Substitutions in a minibinder against 6-carboxy-5,6,7,8-tetrahydropterin synthase

This site on 6-carboxy-5,6,7,8-tetrahydropterin synthase poses a problem of mixed chemistry. Leucines and an alanine lie on helices among arginines, a lysine and a glutamate, beside a loop with exposed backbone. A binder has to cover nonpolar surface while leaving the neighbouring polar groups either solvated or paired. All structures and binding effects here are computed predictions, with no experimental measurement behind them.

Target sequence: MPIAHFTRRYRLSASHRLHAPSLNDQQNRDTYGKCNNPYGHGHNYFVEVTVAGPIDPETGFVVDMPKLDALAKRELIDRFDAQHMNADPVFNGDFVPSTENLGIEVERVFRRAVPLLDPTCQLRLHRIRIEETKNNSFDLLAPGQIDALIPHEQHALQPIA

Starting binder, 63 residues: SNYNEKEREELLKLLDEVVQKMKKKGYSEEKIQRVINEFLFAIDETDMSFELIKDFIIDHLSQ

The predicted pose of the binder on its target:
């Protein structure tokens, strides 16, 4: 059974300010530079979601694209596009809305949701890639996700209740 | 877990309906157990919103 990778690319425009409450004003300015500007900065992001799984012999597809796009619309586009990211509850305290931390949050959401798109829960998140600029990108490989095609002994599973 | 006891109970009842439907469709025990494990992990171990996970379970029930 071949395992295939499939990538969708989503565009969003968002503003952010990088400011950590645990740092004083000078530490924040030194750490984040112009990204510490109180009015915030805007970016055009491209977010790539790569999923991995078997090709369904009945459909010929790795993933139900409408379901993946609906998930992305709900959890990525509607949430962040045309928004000030600092307003999102996840960017609280020292978890500043950097490109890296956006990637961590997107990976967290998709890692758990992607298997649920598939009728038998075989699909896995493989990678989140965020392009912040033509010169700057962030890749986050989902840890241990390739071996999720190995039996589920690694999950602490309870007997059926 | 972000769910109160009543919400968790509702999700588990819906998940049981998915399992019964999969049994009637002749899915293998392995495939059914995988679905159970993934949904239980999502219910107990993630910050997924109640409405989002409920939508996933209902979608599986509607297949």
């Amino acid at each position: 059974m071949p395992i295939a990778h499939f990538t969708r690319r989503y565009r969003l425009s968002a503003s952010h300010r990088l400011h950590a409450p645990s740092l004083n004003d000078q530490q924040n300015r030194d750490t984040y530079g112009k990204c510490n500007n109180p009015y915030g900065h805007g970016h055009n992001y491209f977010v790539e979601v790569t999923v991995a799984g078997p090709i369904d012999p009945e459909t010929g597809f790795v993933v139900d694209m409408p379901k993946l796009d609906a998930l992305a619309k709900r959890e990525l586009i509607d949430r962040f596009d045309a928004q000030h990211m600092n307003a999102d509850p996840v960017f609280n305290g020292d978890f500043v809305p950097s490109t890296e931390n956006l990637g961590i949050e997107v990976e967290r959401v998709f890692r758990r949701a992607v298997p649920l798109l598939d009728p038998t829960c075989q699909l896995r998140l493989h990678r989140i890639r965020i392009e912040e600029t033509k010169n700057n990108s962030f890749d986050l490989l989902a840890p241990g996700q390739i071996d999720a095609l190995i039996p589920h002994e690694q999950h602490a599973l309870q007997p059926i209740a | 877990s972000n769910y109160n006891e009543k919400e968790r109970e509702e999700l588990l009842k819906l998940l049981d309906e998915v399992v019964q439907k999969m049994k009637k469709k002749g899915y293998s025990e392995e495939k059914i157990q995988r679905v159970i494990n993934e949904f239980l992990f999502a219910i107990d171990e993630t910050d997924m919103s109640f409405e989002l996970i409920k939508d996933f379970i209902i979608d599986h029930l509607s297949q």

The binder's second helix lies against the target loop around Thr120 and Cys121. Its third helix meets target Arg74, Glu75 and Leu116, and the loop joining the two helices faces target Arg108 and Arg112. Each mutant is compared with the reference, the best design so far, which is initially the starting binder.

1. Our calculations indicate that V35F disfavors complex formation. Val35, on the binder's second helix, rests against target Thr120 and Cys121, whereas the phenylalanine mutant cannot be placed reliably on the target. The ring is probably too large for such a close approach to the loop.

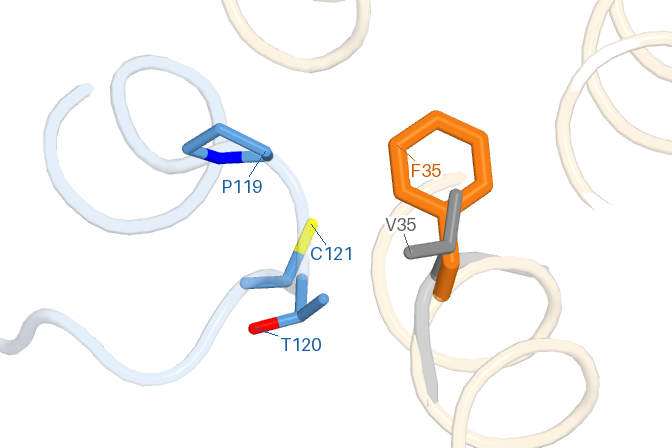
V35F laid onto the earlier pose near target Pro119, Thr120 and Cys121, with the old side chain gray, the new one orange and target residues blue. In every panel, a dashed line is a polar contact in that particular model; some don't hold up in repeat predictions, and the text doesn't count them.

2. The V35S mutant is predicted to be less able to bind the target. It too lacks a dependable binding mode. Serine is small enough to fit, so the likely cost is the loss of valine's nonpolar contact with target Thr120 and Cys121.

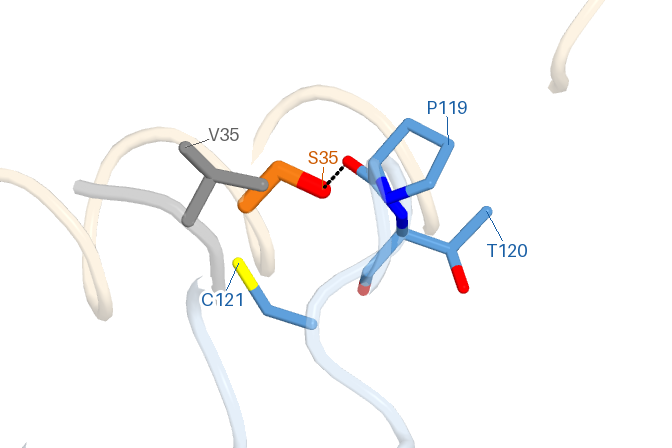
V35S beside target Pro119, Thr120 and Cys121.

3. The computed consequence of F56L is preserved binding. Phe56, on the binder's third helix, touches target Ala113, Leu116 and Leu117. Leucine reaches only Leu116, and binder Arg34 loses its hydrogen bond to the target's Thr120 backbone. The aromatic ring seems dispensable, but with no gain the reference keeps it.

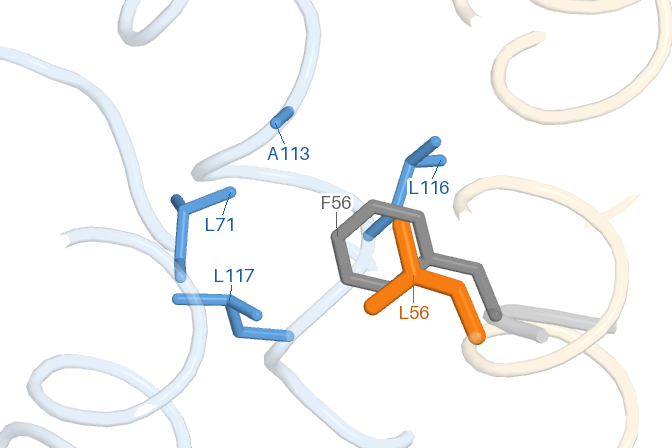
F56L with target Leu71, Ala113, Leu116 and Leu117.

4. Swap in F56W and the design ends up a weaker binder in the prediction. Phenylalanine's packing on target Ala113, Leu116 and Leu117 gives way to an uncertain complex, suggesting that the larger indole is hard to accommodate on this patch.

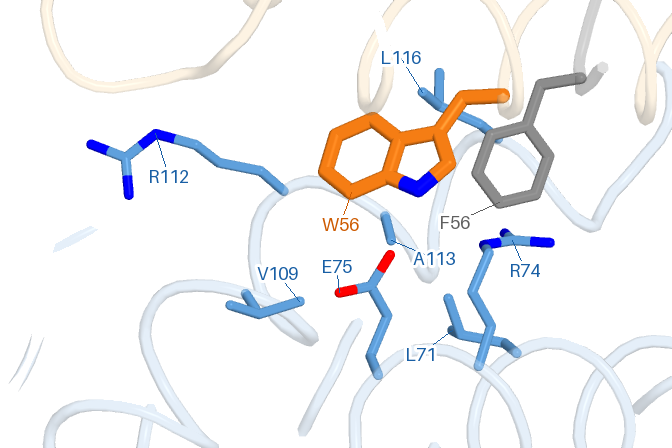
F56W among target residues including Leu71, Arg112, Ala113 and Leu116.

5. Introduced into this binder, K31D greatly improves predicted binding. Lysine and aspartate both lie against target Thr120 from the second helix, so the contacts do not explain the gain. Reversing the charge may suit an arginine-rich site, or it may stabilize the helix near the binder's own Arg34. This mutant becomes the reference.

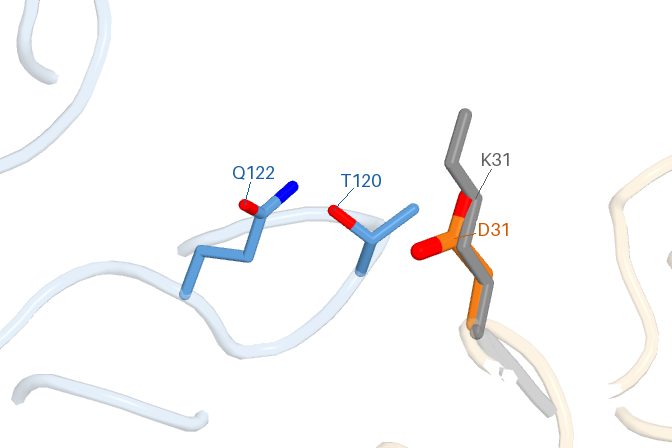
K31D beside target Thr120 and Gln122.

6. The L52E mutant is expected to bind far less avidly than the reference. Leu52, on the third helix, leans on target Arg74 and Glu75, presumably using the hydrocarbon portions of their side chains. With glutamate, no convincing complex emerges. A partly buried carboxylate near Glu75 probably costs more than any pairing with Arg74 could repay.

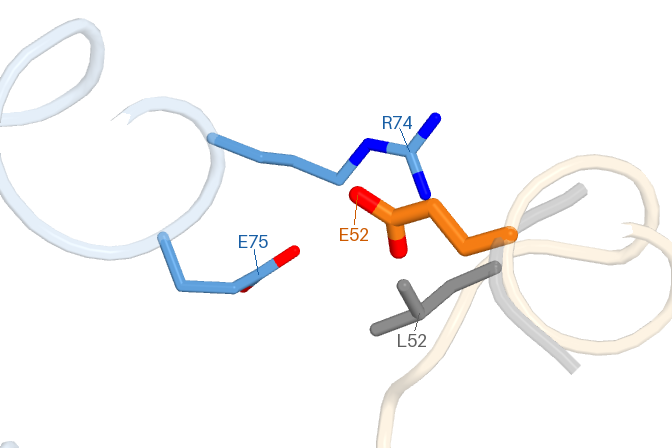
L52E laid onto the earlier pose, with target Arg74 and Glu75.

7. Our calculations indicate that L52F disfavors association. Phenylalanine keeps leucine's contacts with target Arg74 and Glu75 and adds Leu71, so lost contacts are not the explanation. A rigid, flat ring may simply fit this surface less comfortably than a branched aliphatic chain.

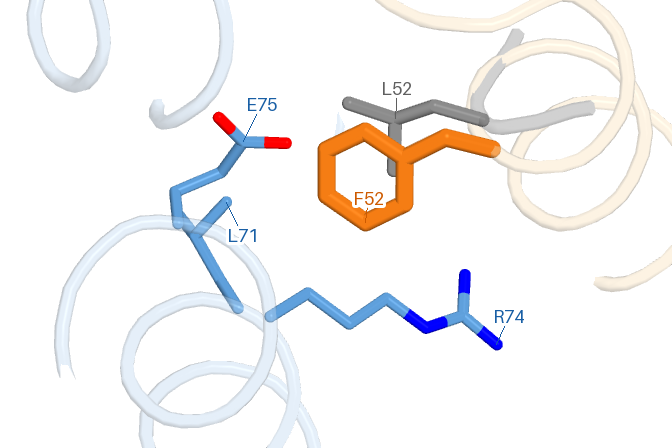
L52F with target Leu71, Arg74 and Glu75.

8. M48D is predicted to leave the binder much less able to bind. From the connecting loop, Met48 covers target Arg112, Ala113 and Leu116, while aspartate only grazes Arg112. Binder Phe41 gains contact with Arg112, but binder Asp47 loses its salt bridges to Arg108 and Arg112. Despite the nearby arginines, this position appears to need nonpolar reach, which may also hold Asp47 in place.

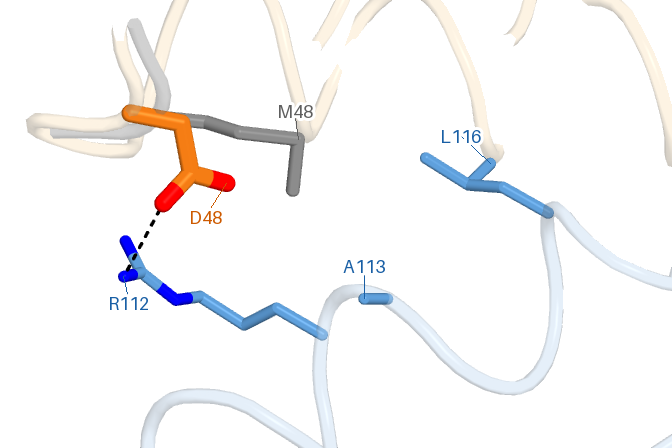
M48D with target Arg112, Ala113 and Leu116.

9. The modelled consequence of N37I is weakened binding. Neither side chain at this second-helix position makes a persistent target contact. Around target Arg112, binder Glu38 gains a salt bridge and Phe41 gains packing, while Asp47 loses its bridge. The effect looks indirect, and this exchange of partners may contribute.

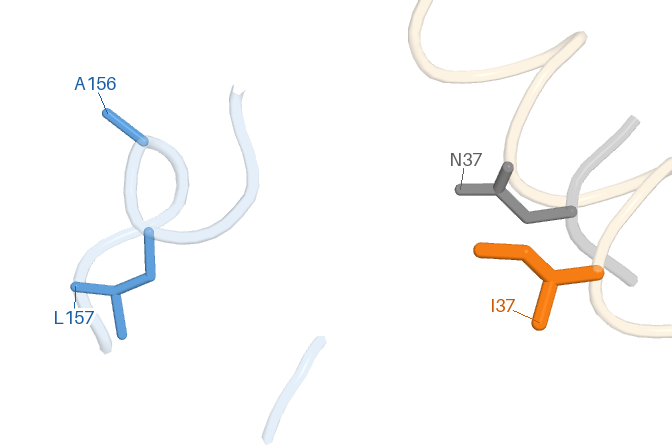
N37I with target Ala156 and Leu157.

10. Swap in F56I and the design becomes a much stronger predicted binder. Of phenylalanine's contacts with target Ala113, Leu116 and Leu117, isoleucine retains only Leu116, but binder Phe39 now also reaches target Cys121. The compact, beta-branched side chain may let the neighbouring helix settle better. Leucine gave no such gain, which points to shape, although it was tested before Asp31 was present. The reference now carries K31D and F56I.

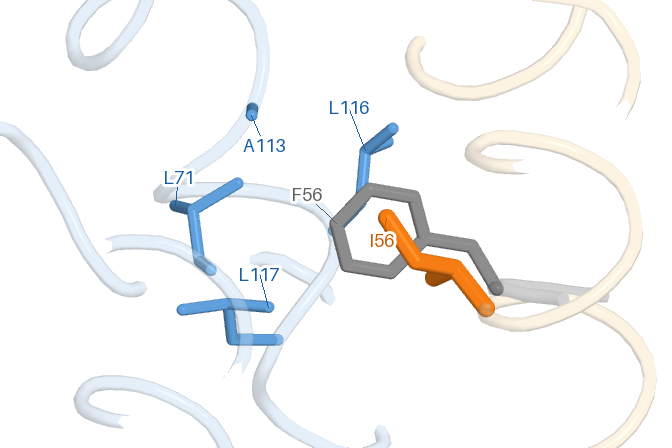
F56I with target Leu71, Ala113, Leu116 and Leu117.

11. Introduced into this reference, F41Y has essentially no effect on computed binding. Neither ring at this second-helix position engages the target consistently, so the added hydroxyl presumably has little to do. Phe41 stays.

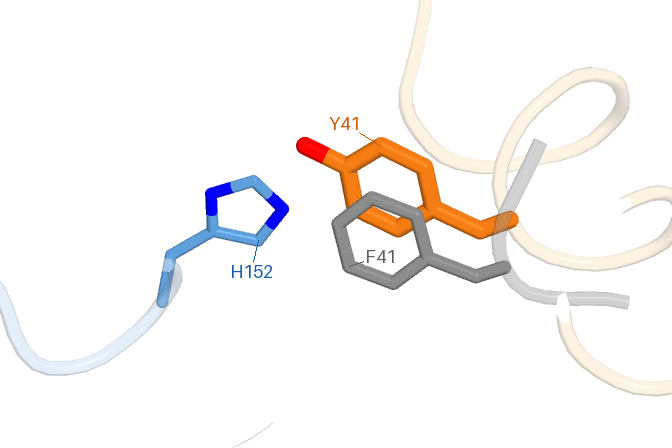
F41Y with target His152.

12. The D31H mutant is expected to bind far less avidly than the reference. Histidine touches target Thr120 as aspartate does, but binder Arg34 loses its hydrogen bond to that residue's backbone. Since lysine and histidine both fare much worse than aspartate, a short, negatively charged side chain seems to matter more than the contact itself.

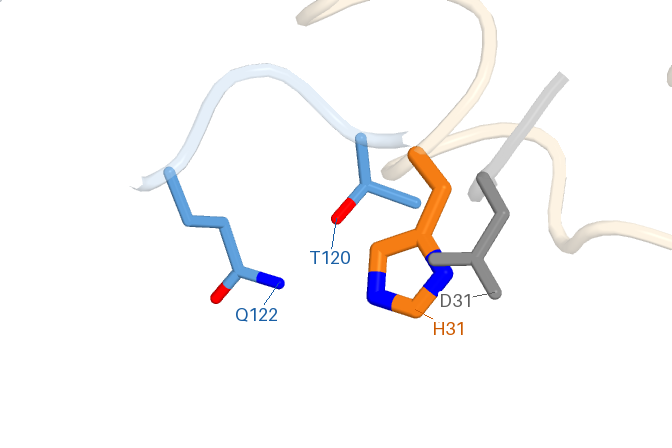
D31H beside target Thr120 and Gln122.

13. Our calculations indicate that S49P favors complex formation. Ser49, in the connecting loop, has no lasting contact with the target, and proline only brushes target Glu75 and Arg112. Because proline restricts the backbone, it may help by holding binder Asp47 and Met48 in their bound arrangement. S49P joins K31D and F56I in the reference.

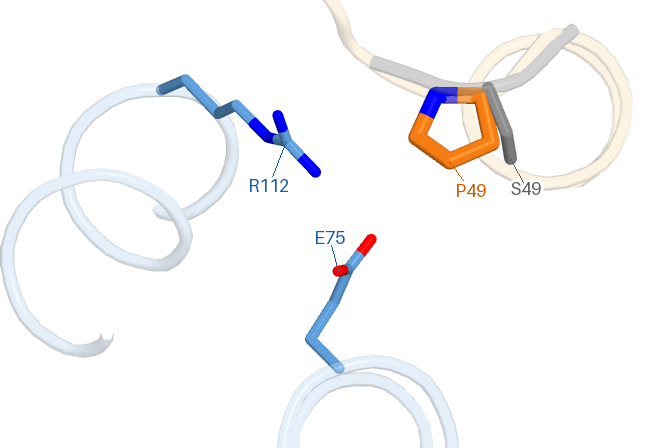
S49P with target Glu75 and Arg112.

14. V35R is predicted to leave the binder much less able to bind. Arginine touches target Thr120 and hydrogen-bonds to its backbone, but gives up valine's contact with Cys121, and the binder shifts. Binder Val18 and Met22 now meet target Pro119 and Thr120, respectively, and Lys25 pairs with target Glu58. Meanwhile Thr120 loses the packing of binder Tyr27 and Asp31 and the hydrogen bond from Arg34. The long, charged side chain apparently forces a poorer arrangement.

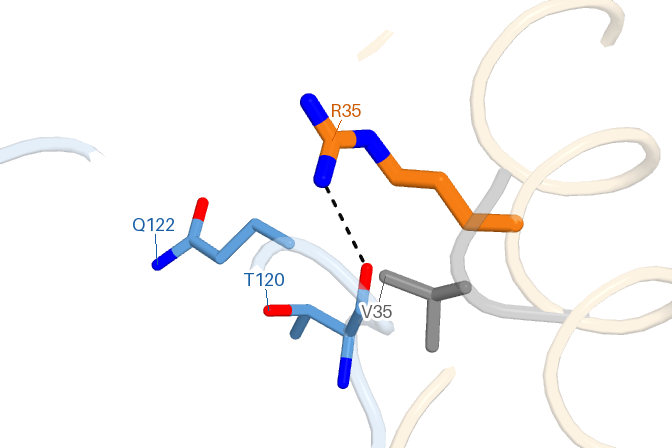
V35R, with the old binder laid onto the new pose, near target Thr120 and Gln122.

15. The computed consequence of M48W is greatly weakened binding. Tryptophan meets the same target residues as methionine: Arg112, Ala113 and Leu116. Binder Glu38 gains contacts with target Arg112 and Pro115, and Phe41 with Arg112. However, binder Phe39 leaves Cys121, Leu52 leaves Leu71, and Asp47 loses its bridge to Arg112. The indole's bulk probably disturbs the surrounding fit.

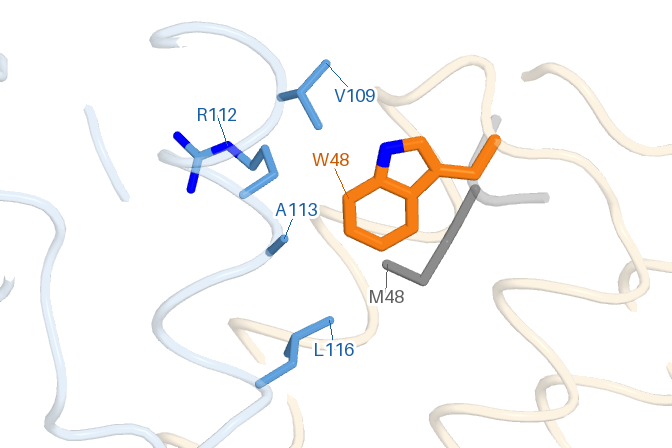
M48W with target Val109, Arg112, Ala113 and Leu116.

16. Swap in M48Q and the prediction is a far weaker binder, with no well-defined position on the target. Glutamine roughly matches methionine in length and flexibility, so its polar amide is the likely problem where methionine covers target Ala113, Leu116 and part of Arg112.

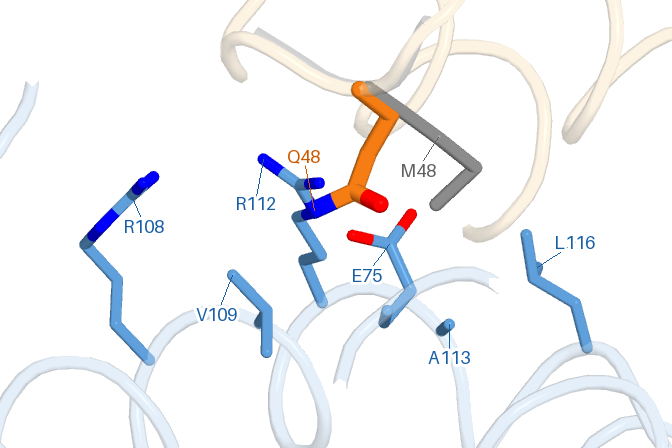
M48Q laid onto the earlier pose, among target residues including Arg108, Arg112, Ala113 and Leu116.

17. Introduced into the present reference, L52E severely impairs predicted binding. Leu52 now contacts target Leu71 as well as Arg74 and Glu75, and glutamate again leaves the docking uncertain. Ile56 and Pro49 do not offset the apparent cost of a charge here.

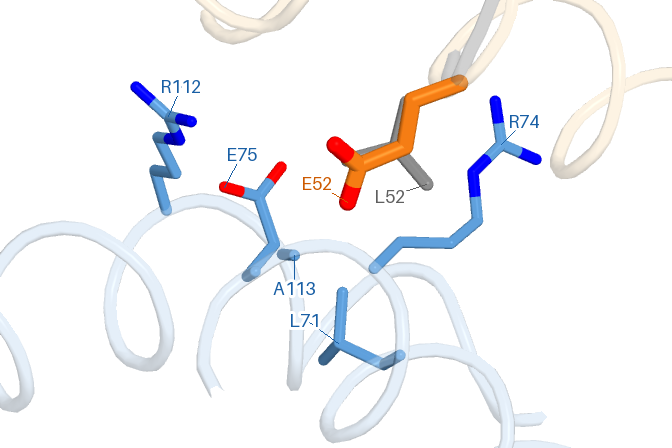
L52E laid onto the earlier pose, near target Leu71, Arg74, Glu75, Arg112 and Ala113.

18. The F39V mutant is expected to bind far less avidly than the reference. From the second helix, Phe39 spans target Leu116 and Cys121, linking the helical and loop portions of the site. The mutant yields no trustworthy complex. Valine is probably too short to cover that distance, and the binder's own packing may suffer as well.

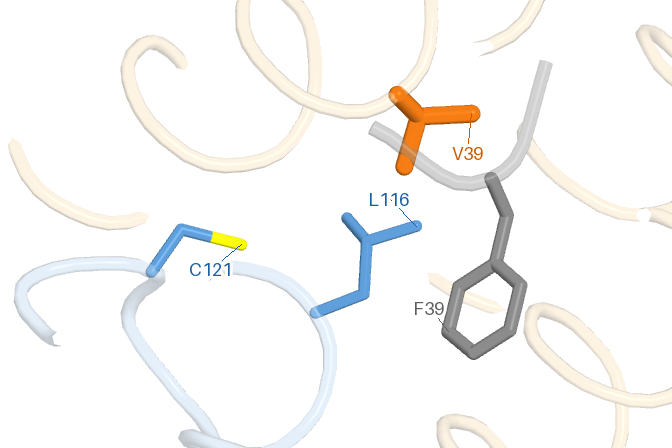
F39V with target Leu116 and Cys121.

19. Our calculations indicate that Y27V is about neutral toward complex formation. Tyr27, in the loop before the second helix, touches target Thr120, whereas valine makes no regular contact. That interaction seems to contribute little, and the reference is unchanged.

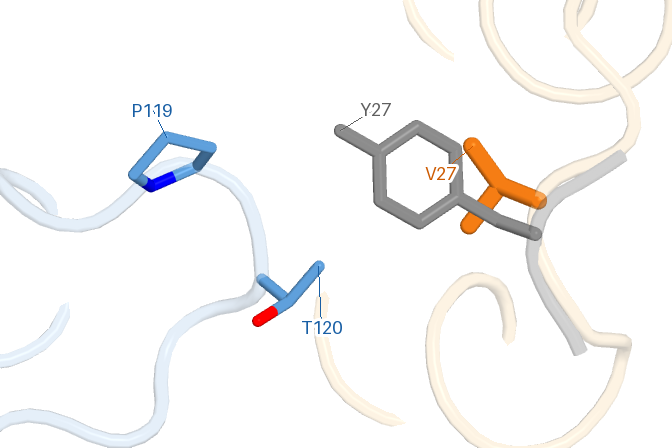
Y27V beside target Pro119 and Thr120.

The best design overall is mutant 13, carrying K31D, S49P and F56I. It is predicted to bind far better than the starting binder, and its interface is modelled with confidence.

Final sequence: SNYNEKEREELLKLLDEVVQKMKKKGYSEEDIQRVINEFLFAIDETDMPFELIKDIIIDHLSQ

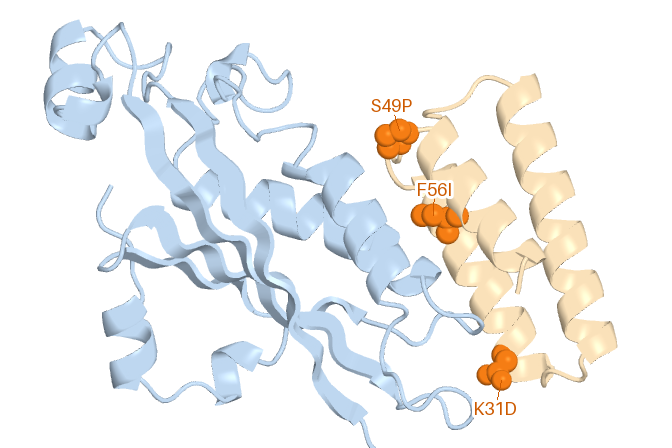
The whole final complex, with the target pale blue, the binder pale orange and the side chains that differ from the start as orange spheres.

For this target, the predictions favor a nonpolar centre with closely matched side chains. Binder Val35 sits on target Thr120 and Cys121, Phe39 spans Leu116 and Cys121, and flexible Met48 covers Arg112, Ala113 and Leu116. On the third helix, Leu52 meets target Leu71, Arg74 and Glu75, and compact Ile56 rests on Leu116.

Around that centre, they favor aspartate at binder position 31 and proline at 49, while positions 27 and 41 tolerate the substitutions tried. The modelled rim pairs binder Glu38 with target Arg124, Asp47 with Arg108 and Arg112, and Asp55 with Arg74. Binder Arg34 and His60 hydrogen-bond to the target backbone, although none of these rim residues was itself varied.

The predictions argue against polar or charged replacements at binder positions 35, 48 and 52, even where a target arginine is close by. They also disfavor added aromatic bulk at 35, 48, 52 and 56, a short side chain at 39, and isoleucine in place of Asn37. At this site, the fit of a side chain appears to matter more than how many target residues it touches.